# Reshaping a nanobody against a Moraxella YD repeat-containing protein

Target sequence: MGYDNQTGQITSIDANGNLKTVAEMTNATSSNHQHQSNQQTHYTYESNSDRLSNIAIKDDKDNIIKATHYTYDNLGNPVMITTKDHKGDIINQRALTYTPDGQIKSIKDNDKLIATY

Starting nanobody, numbered sequentially along the chain: QVQLQESGGGLVQAGGSLRLSCAASGQTFSRYTMGWFRQAPGKEREFVALISRDGGFAWYADSVQGRFTISRDNAETTVYLQMNSLKPEDTAVYYCAANGERFSSRAEAYDYWGQGTQVTVSS

Here is the predicted structure of the unmutated complex.
């Protein structure tokens, strides 16, 4: 468990050396400041590949208030990034396609074309 | 109202695998976050895993991460817990639970519970 003074965050690392949790350092000396210590960001990874699988923002009552999930193609490119709110409803879903050589070809958000390359 | 019924528990050797199933009644199954909890003798019920309504997001307790996989089949109204690399410490009664309000790993957030199924892992 370590403090990263470049970002002002408290971090933890899993056994494989990957980032596991991040919590914002809060100034507990002022009652008027926005309190960031009520939230932690948690990261989990695919067991065989160590690729990022999920991000969960949790409050201090173990509720997941925002969740993001990543899926990949056979070459390791992310092809779907889905973000859910605290009820589990999708608030954004990003789909990506790639050329045969691995360059981004298209991006769609919520099934709406955002960019082509 | 949701009724939940677990199955698939039993005795298994350490290092082995077991798959639990939880059948749900009713057309409202797809509206619930589903979770697995467990309770060993003399301990409080602890969170094991949860899965979002559409099955697209799963979250695990640190003690089972990488060994257990939660999944769901909304057409069959069933949630599963695949348990690999089992340890004697995994011995417990396993409960399936449903929560309609939000993602939570707290047992108090779950409104509906199954009867439990015993998992015993021998050394």
């Amino acid at each position: 468990m370590g403090y990263d003074n470049q970002t002002g965050q408290i971090t933890s690392i899993d056994a494989n050396g990957n980032l596991k949790t991040v919590a914002e350092m809060t100034n507990a000396t002022s009652s008027n400041h926005q309190h960031q210590s009520n939230q932690q960001t948690h990261y989990t990874y695919e067991s065989n590949s160590d690729r990022l699988s999920n991000i969960a923002i949790k409050d201090d009552k173990d509720n997941i208030i925002k969740a993001t999930h990543y899926t990949y193609d056979n070459l390791g490119n992310p092809v779907m990034i889905t973000t859910k709110d605290h009820k589990g409803d999708i608030i954004n879903q990003r789909a990506l396609t790639y050329t045969p050589d691995g360059q981004i070809k298209s991006i769609k958000d919520n099934d709406k074309l955002i960019a082509t390359y | 109202q949701v009724q939940l019924q677990e199955s698939g528990g039993g005795l298994v050797q350490a290092g082995g695998s077991l798959r639990l199933s939880c059948a749900a009644s009713g057309q409202t199954f797809s509206r619930y976050t589903m979770g697995w909890f467990r309770q060993a003798p003399g301990k409080e019920r602890e969170f094991v895993a949860l899965i979002s309504r559409d099955g697209g997001f799963a979250w695990y307790a640190d003690s089972v991460q990488g060994r257990f996989t939660i999944s769901r089949d909304n057409a069959e109204t069933t949630v599963y817990l695949q348990m690999n690399s089992l340890k004697p410490e995994d011995t417990a009664v396993y409960y399936c639970a449903a929560n309609g309000e939000r993602f939570s790993s707290r047992a108090e957030a779950y409104d509906y519970w199954g009867q439990g199924t015993q998992v015993t892992v021998s050394s």

The structures and outcomes described here all come from computation, not measurement.

## Step 1: W59Y/F103S

What happens when the nanobody takes W59Y in CDR2 and F103S in CDR3?

The modelled interaction gets much weaker. Originally, W59 lies against the target's H42, T44, N54, A56 and I64, while F103 meets its I64, K84 and G88 and forms backbone hydrogen bonds with I64 and H86. Both side chains shrink, and no reliable pose emerges, so neither can be blamed alone.

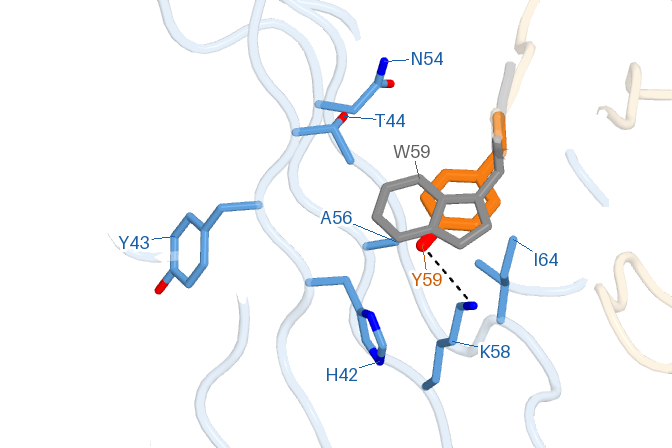
W59Y beside target H42, T44 and I64, with the old side chain gray, the new one orange and target residues blue. Dashes in these pictures mark polar contacts in a single prediction; the description keeps to bonds found in a majority of the models.

## Step 2: F103R

How does F103R fare on its own?

It is expected to hurt badly, and the complex cannot be modelled with confidence. Arginine probably suits this site poorly because it brings positive charge near the target's K84 and nonpolar I64.

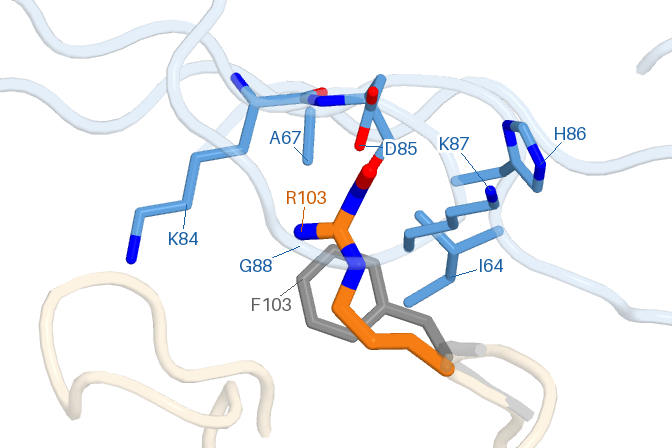
F103R near target I64, K84 and G88.

## Step 3: S52N

What does S52N do in CDR2?

The modelled interaction weakens sharply. S52 rests against the target's K84, whereas the asparagine variant has no dependable pose. There may be too little room for a larger side chain.

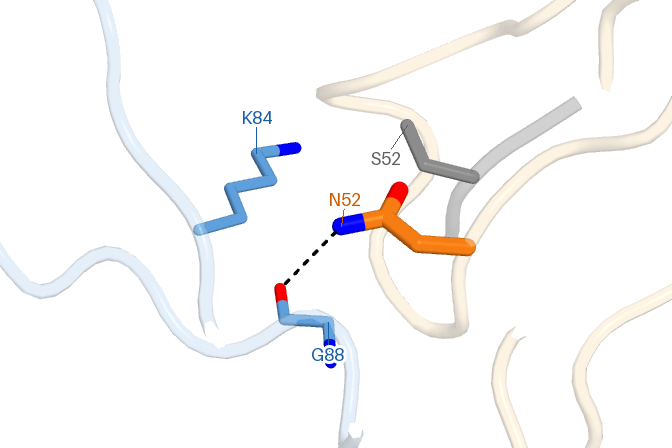
S52N near target K84 and G88.

## Step 4: W59Y/R106S

What if W59Y is paired with R106S in CDR3?

This pair is expected to help, and becomes the best design so far. Y59 keeps contact with the target's A56 and I64 and, unlike tryptophan, hydrogen-bonds to its H42 and K58. S106 only grazes the target's K61 and D62, where arginine rested. The nanobody's S105 also gains a hydrogen bond to K58.

Tyrosine's hydroxyl plausibly suits this partly polar patch, though the credit cannot be divided. The result also points to F103S as the likelier problem in step 1.

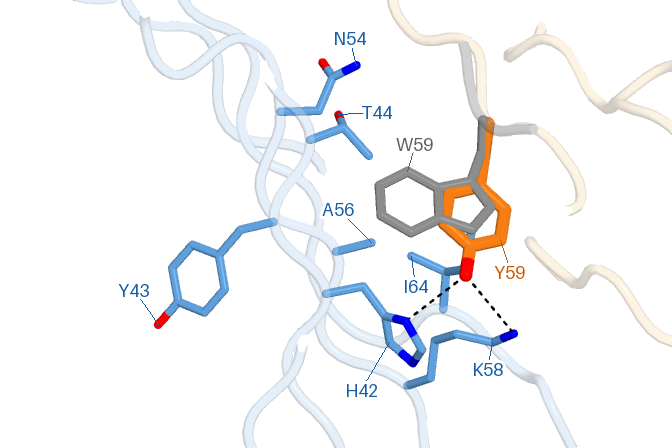
W59Y among target H42, A56, K58 and I64.

## Step 5: G56E/S105D

How does G56E in CDR2, together with S105D in CDR3, affect the design?

The modelled interaction gets weaker. E56, like the glycine, hardly reaches the target. D105 forms a salt bridge with the target's K58, but loses serine's hydrogen bonds to the backbone of target D62 and puts negative charge beside that aspartate. Repulsion may outweigh the new bridge, although G56E could contribute.

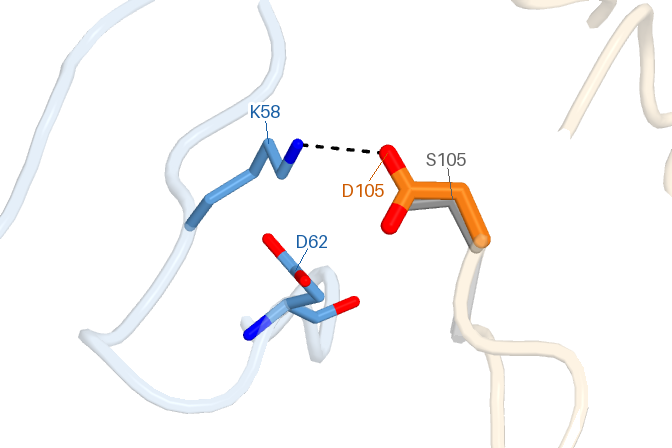
S105D near target K58 and D62.

## Step 6: F103R/S106Y

What comes of combining F103R and S106Y in CDR3?

The pair is expected to hurt greatly, leaving no trustworthy pose. F103 now lies against the target's I64, K87 and G88, while S106 is peripheral. F103R was damaging by itself in step 2, so it may account for the loss; the tyrosine evidently does not compensate.

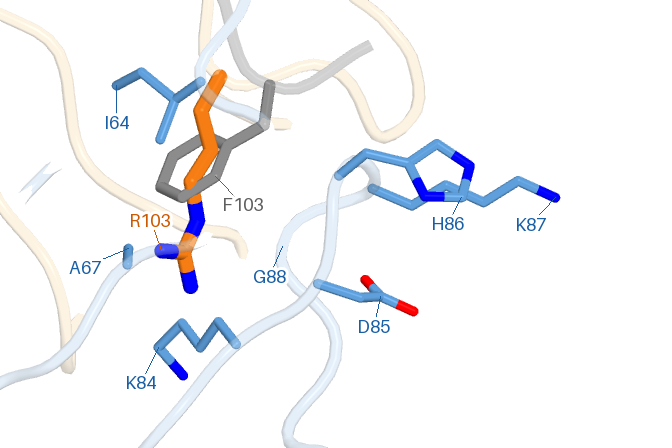
F103R laid onto the earlier design's pose, near target I64, K87 and G88.

## Step 7: D54N/G56L

Where do the CDR2 replacements D54N/G56L lead?

They make the modelled interaction far weaker, with no confident placement of the nanobody. Its D54 forms a salt bridge with the target's K84, which neutral asparagine cannot reproduce. Leucine also adds bulk where glycine scarcely meets the target's H69 and K84. Either could be responsible.

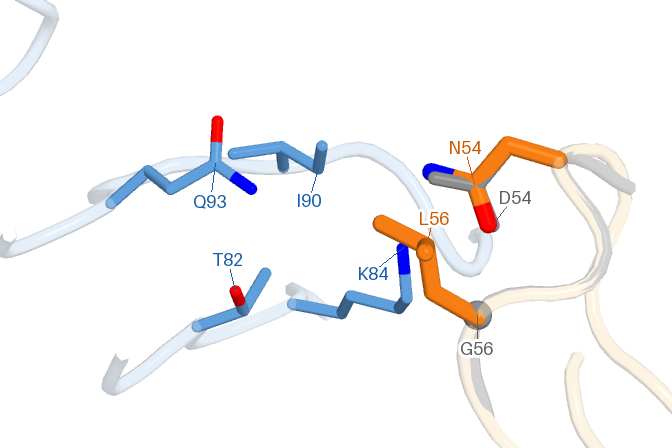
D54N/G56L laid onto the earlier design's pose, near target T82, K84 and I90.

## Step 8: R53L/S106T

What is the effect of R53L in CDR2 with S106T in CDR3?

These replacements are expected to hurt severely, and no convincing pose remains. R53 forms a salt bridge with the target's D89 and a hydrogen bond to its K87 backbone. Leucine's side chain can do neither, making it a likelier cause than the modest change at peripheral S106.

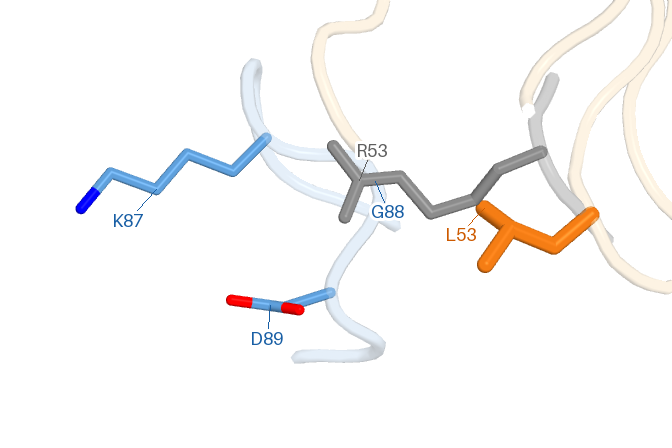
R53L near target K87, G88 and D89.

## Step 9: F57I/F103S

What follows from F57I in CDR2 plus F103S in CDR3?

The modelled interaction becomes much weaker, and the pose is uncertain. F57 spreads across the target's N54, A67, T68 and K84, while F103 covers its I64. Removing both rings probably sacrifices too much packing, but their separate effects are unknown.

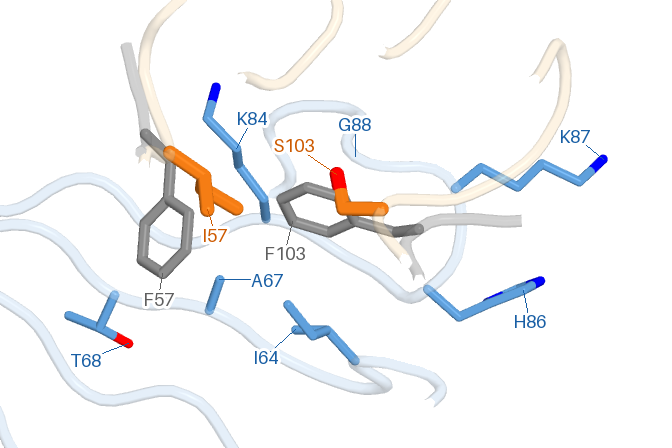
F57I/F103S laid onto the earlier design's pose, near target I64, A67 and K84.

## Step 10: R53K/D54W

How does CDR2 respond to R53K/D54W?

A large loss is expected, and no reliable complex forms in the model. Lysine retains the charge that pairs with the target's D89, but tryptophan replaces the acidic partner of its K84 with a bulky ring. D54W therefore looks more disruptive, although it is not isolated.

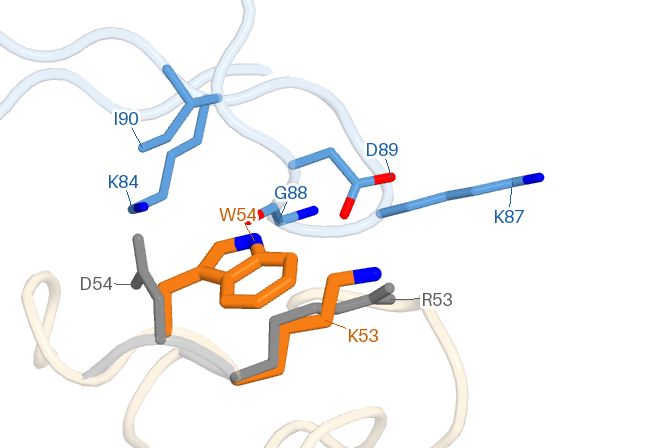
R53K/D54W laid onto the earlier design's pose, near target K84 and D89.

## Step 11: F103I

What does F103I change in CDR3?

It weakens the modelled interaction. I103 keeps the backbone hydrogen bonds to the target's I64 and H86 and still touches I64 and G88, but loses K87. The nanobody's F57 also trades target T68 for I64. A shorter side chain, branched near the backbone, may fit less well.

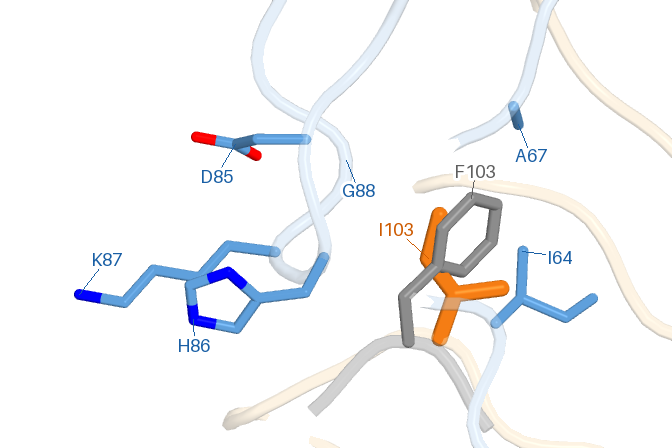
F103I near target I64, H86, K87 and G88.

## Step 12: R53Y

How does R53Y compare in CDR2?

The modelled interaction is essentially unchanged, and the best design so far keeps R53. Tyrosine gives up the salt bridge to the target's D89 and the bond to its K87 backbone, but hydrogen-bonds to D89 and lies against it. A polar partner for D89 apparently need not be charged.

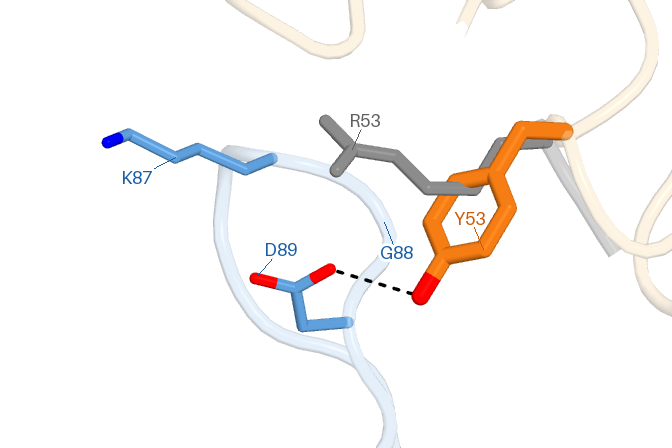
R53Y near target K87, G88 and D89.

## Step 13: F103M

What happens with F103M in CDR3?

The modelled interaction gets stronger, making this the best design so far. M103 preserves the backbone bonds to the target's I64 and H86 and contact with I64 and G88, but not K87. Elsewhere, the nanobody's S52, R53 and F57 lose contacts with the target's K84, K87 and T68, respectively.

The contacts do not explain the gain, since isoleucine has the same partners. Methionine's flexible, unbranched chain may simply settle better.

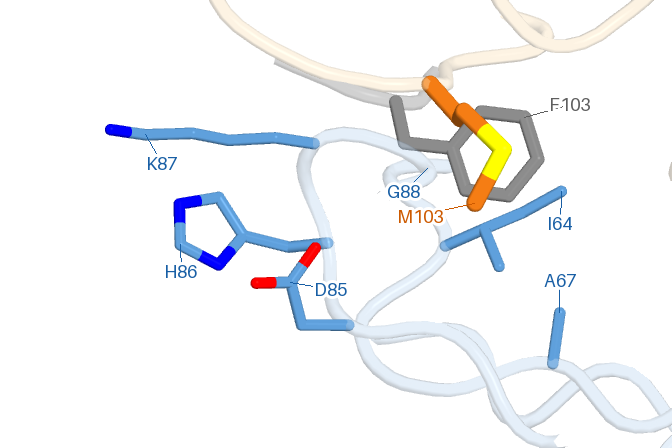
F103M near target I64, H86 and G88.

## Step 14: M103V

And what of M103V at the same site?

It is expected to hurt substantially. V103 retains the backbone bonds and contact with the target's I64, but touches K87 instead of G88. The nanobody's L50 loses I64, though F57 gains it, and Y59 loses its hydrogen bond to target K58. As with isoleucine, short reach and branching may unsettle the fit.

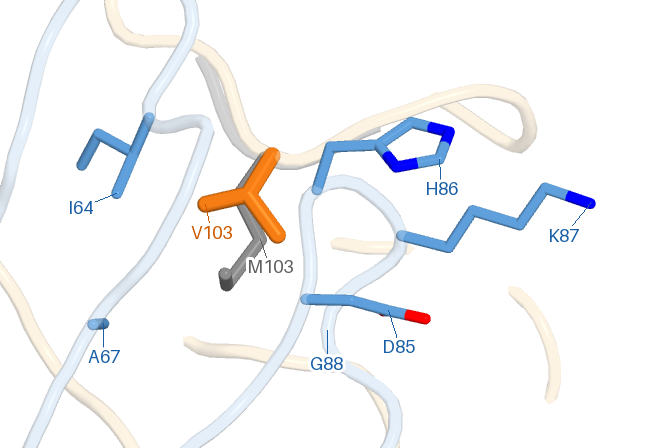
M103V near target I64, K87 and G88.

## Step 15: R53K/F57L

What results from R53K/F57L in CDR2?

The modelled interaction is far weaker. K53 maintains the salt bridge with the target's D89, while L57 keeps its A67 and K84 but loses N54. The nanobody's Y59 no longer hydrogen-bonds to target H42 or K58, and framework Q65 leaves target T44. Losing the ring may loosen this whole patch, though R53K cannot be excluded.

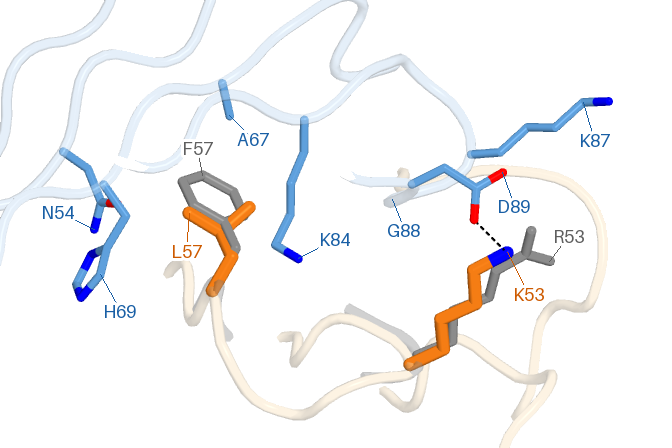
R53K/F57L near target N54, A67, K84 and D89.

## Step 16: S52E

How does the design take S52E in CDR2?

This replacement is expected to hurt heavily, with no credible pose. S52 now only brushes the target's K84 and G88. Glutamate could in principle pair with that lysine, but this result and S52N together suggest a cramped site.

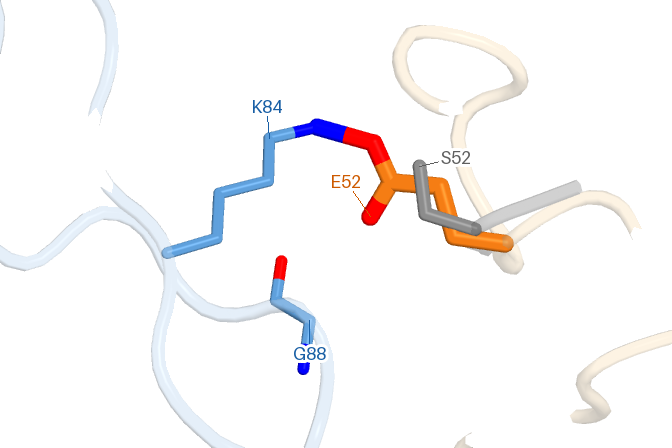
S52E near target K84 and G88.

## The resulting design

The best design overall carries W59Y/F103M/R106S. It is predicted to bind better than the starting nanobody, with moderate confidence in the modelled interface.

Final sequence: QVQLQESGGGLVQAGGSLRLSCAASGQTFSRYTMGWFRQAPGKEREFVALISRDGGFAYYADSVQGRFTISRDNAETTVYLQMNSLKPEDTAVYYCAANGERMSSSAEAYDYWGQGTQVTVSS

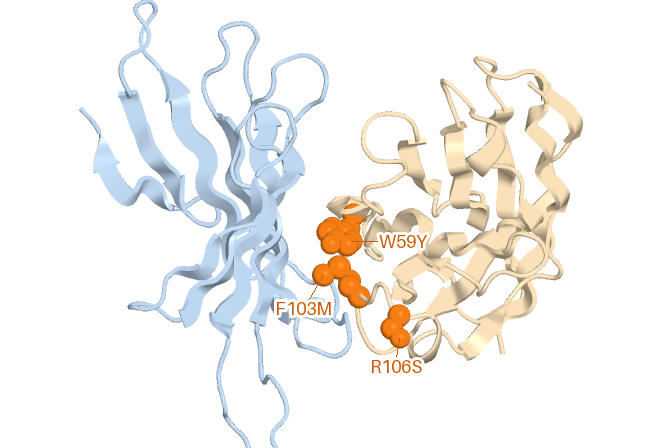
The whole final complex, with the target pale blue, the nanobody pale orange and side chains that differ from the start as orange spheres.

## What this target wants

In CDR3, the predictions favor a long nonpolar side chain at 103, ideally methionine, against the target's I64 and G88, with backbone bonds to I64 and H86. The nanobody's S104 and S105 supply small hydrogen-bonding groups for the target's K58, D62 and N63. Position 106 can be small.

In CDR2, they favor Y59 facing the target's H42 and K58, a small residue at 52, and arginine or tyrosine at 53 for the target's D89. Retaining the nanobody's acidic D54 for target K84 and aromatic F57 over target N54 and A67 also looks prudent, although both were changed only in pairs. Framework D62, never varied, adds a salt bridge to the target's K20.

The predictions argue against enlarging the nanobody's S52, against arginine, isoleucine or valine at 103 and, more tentatively, against serine at 103 or negative charge at 105.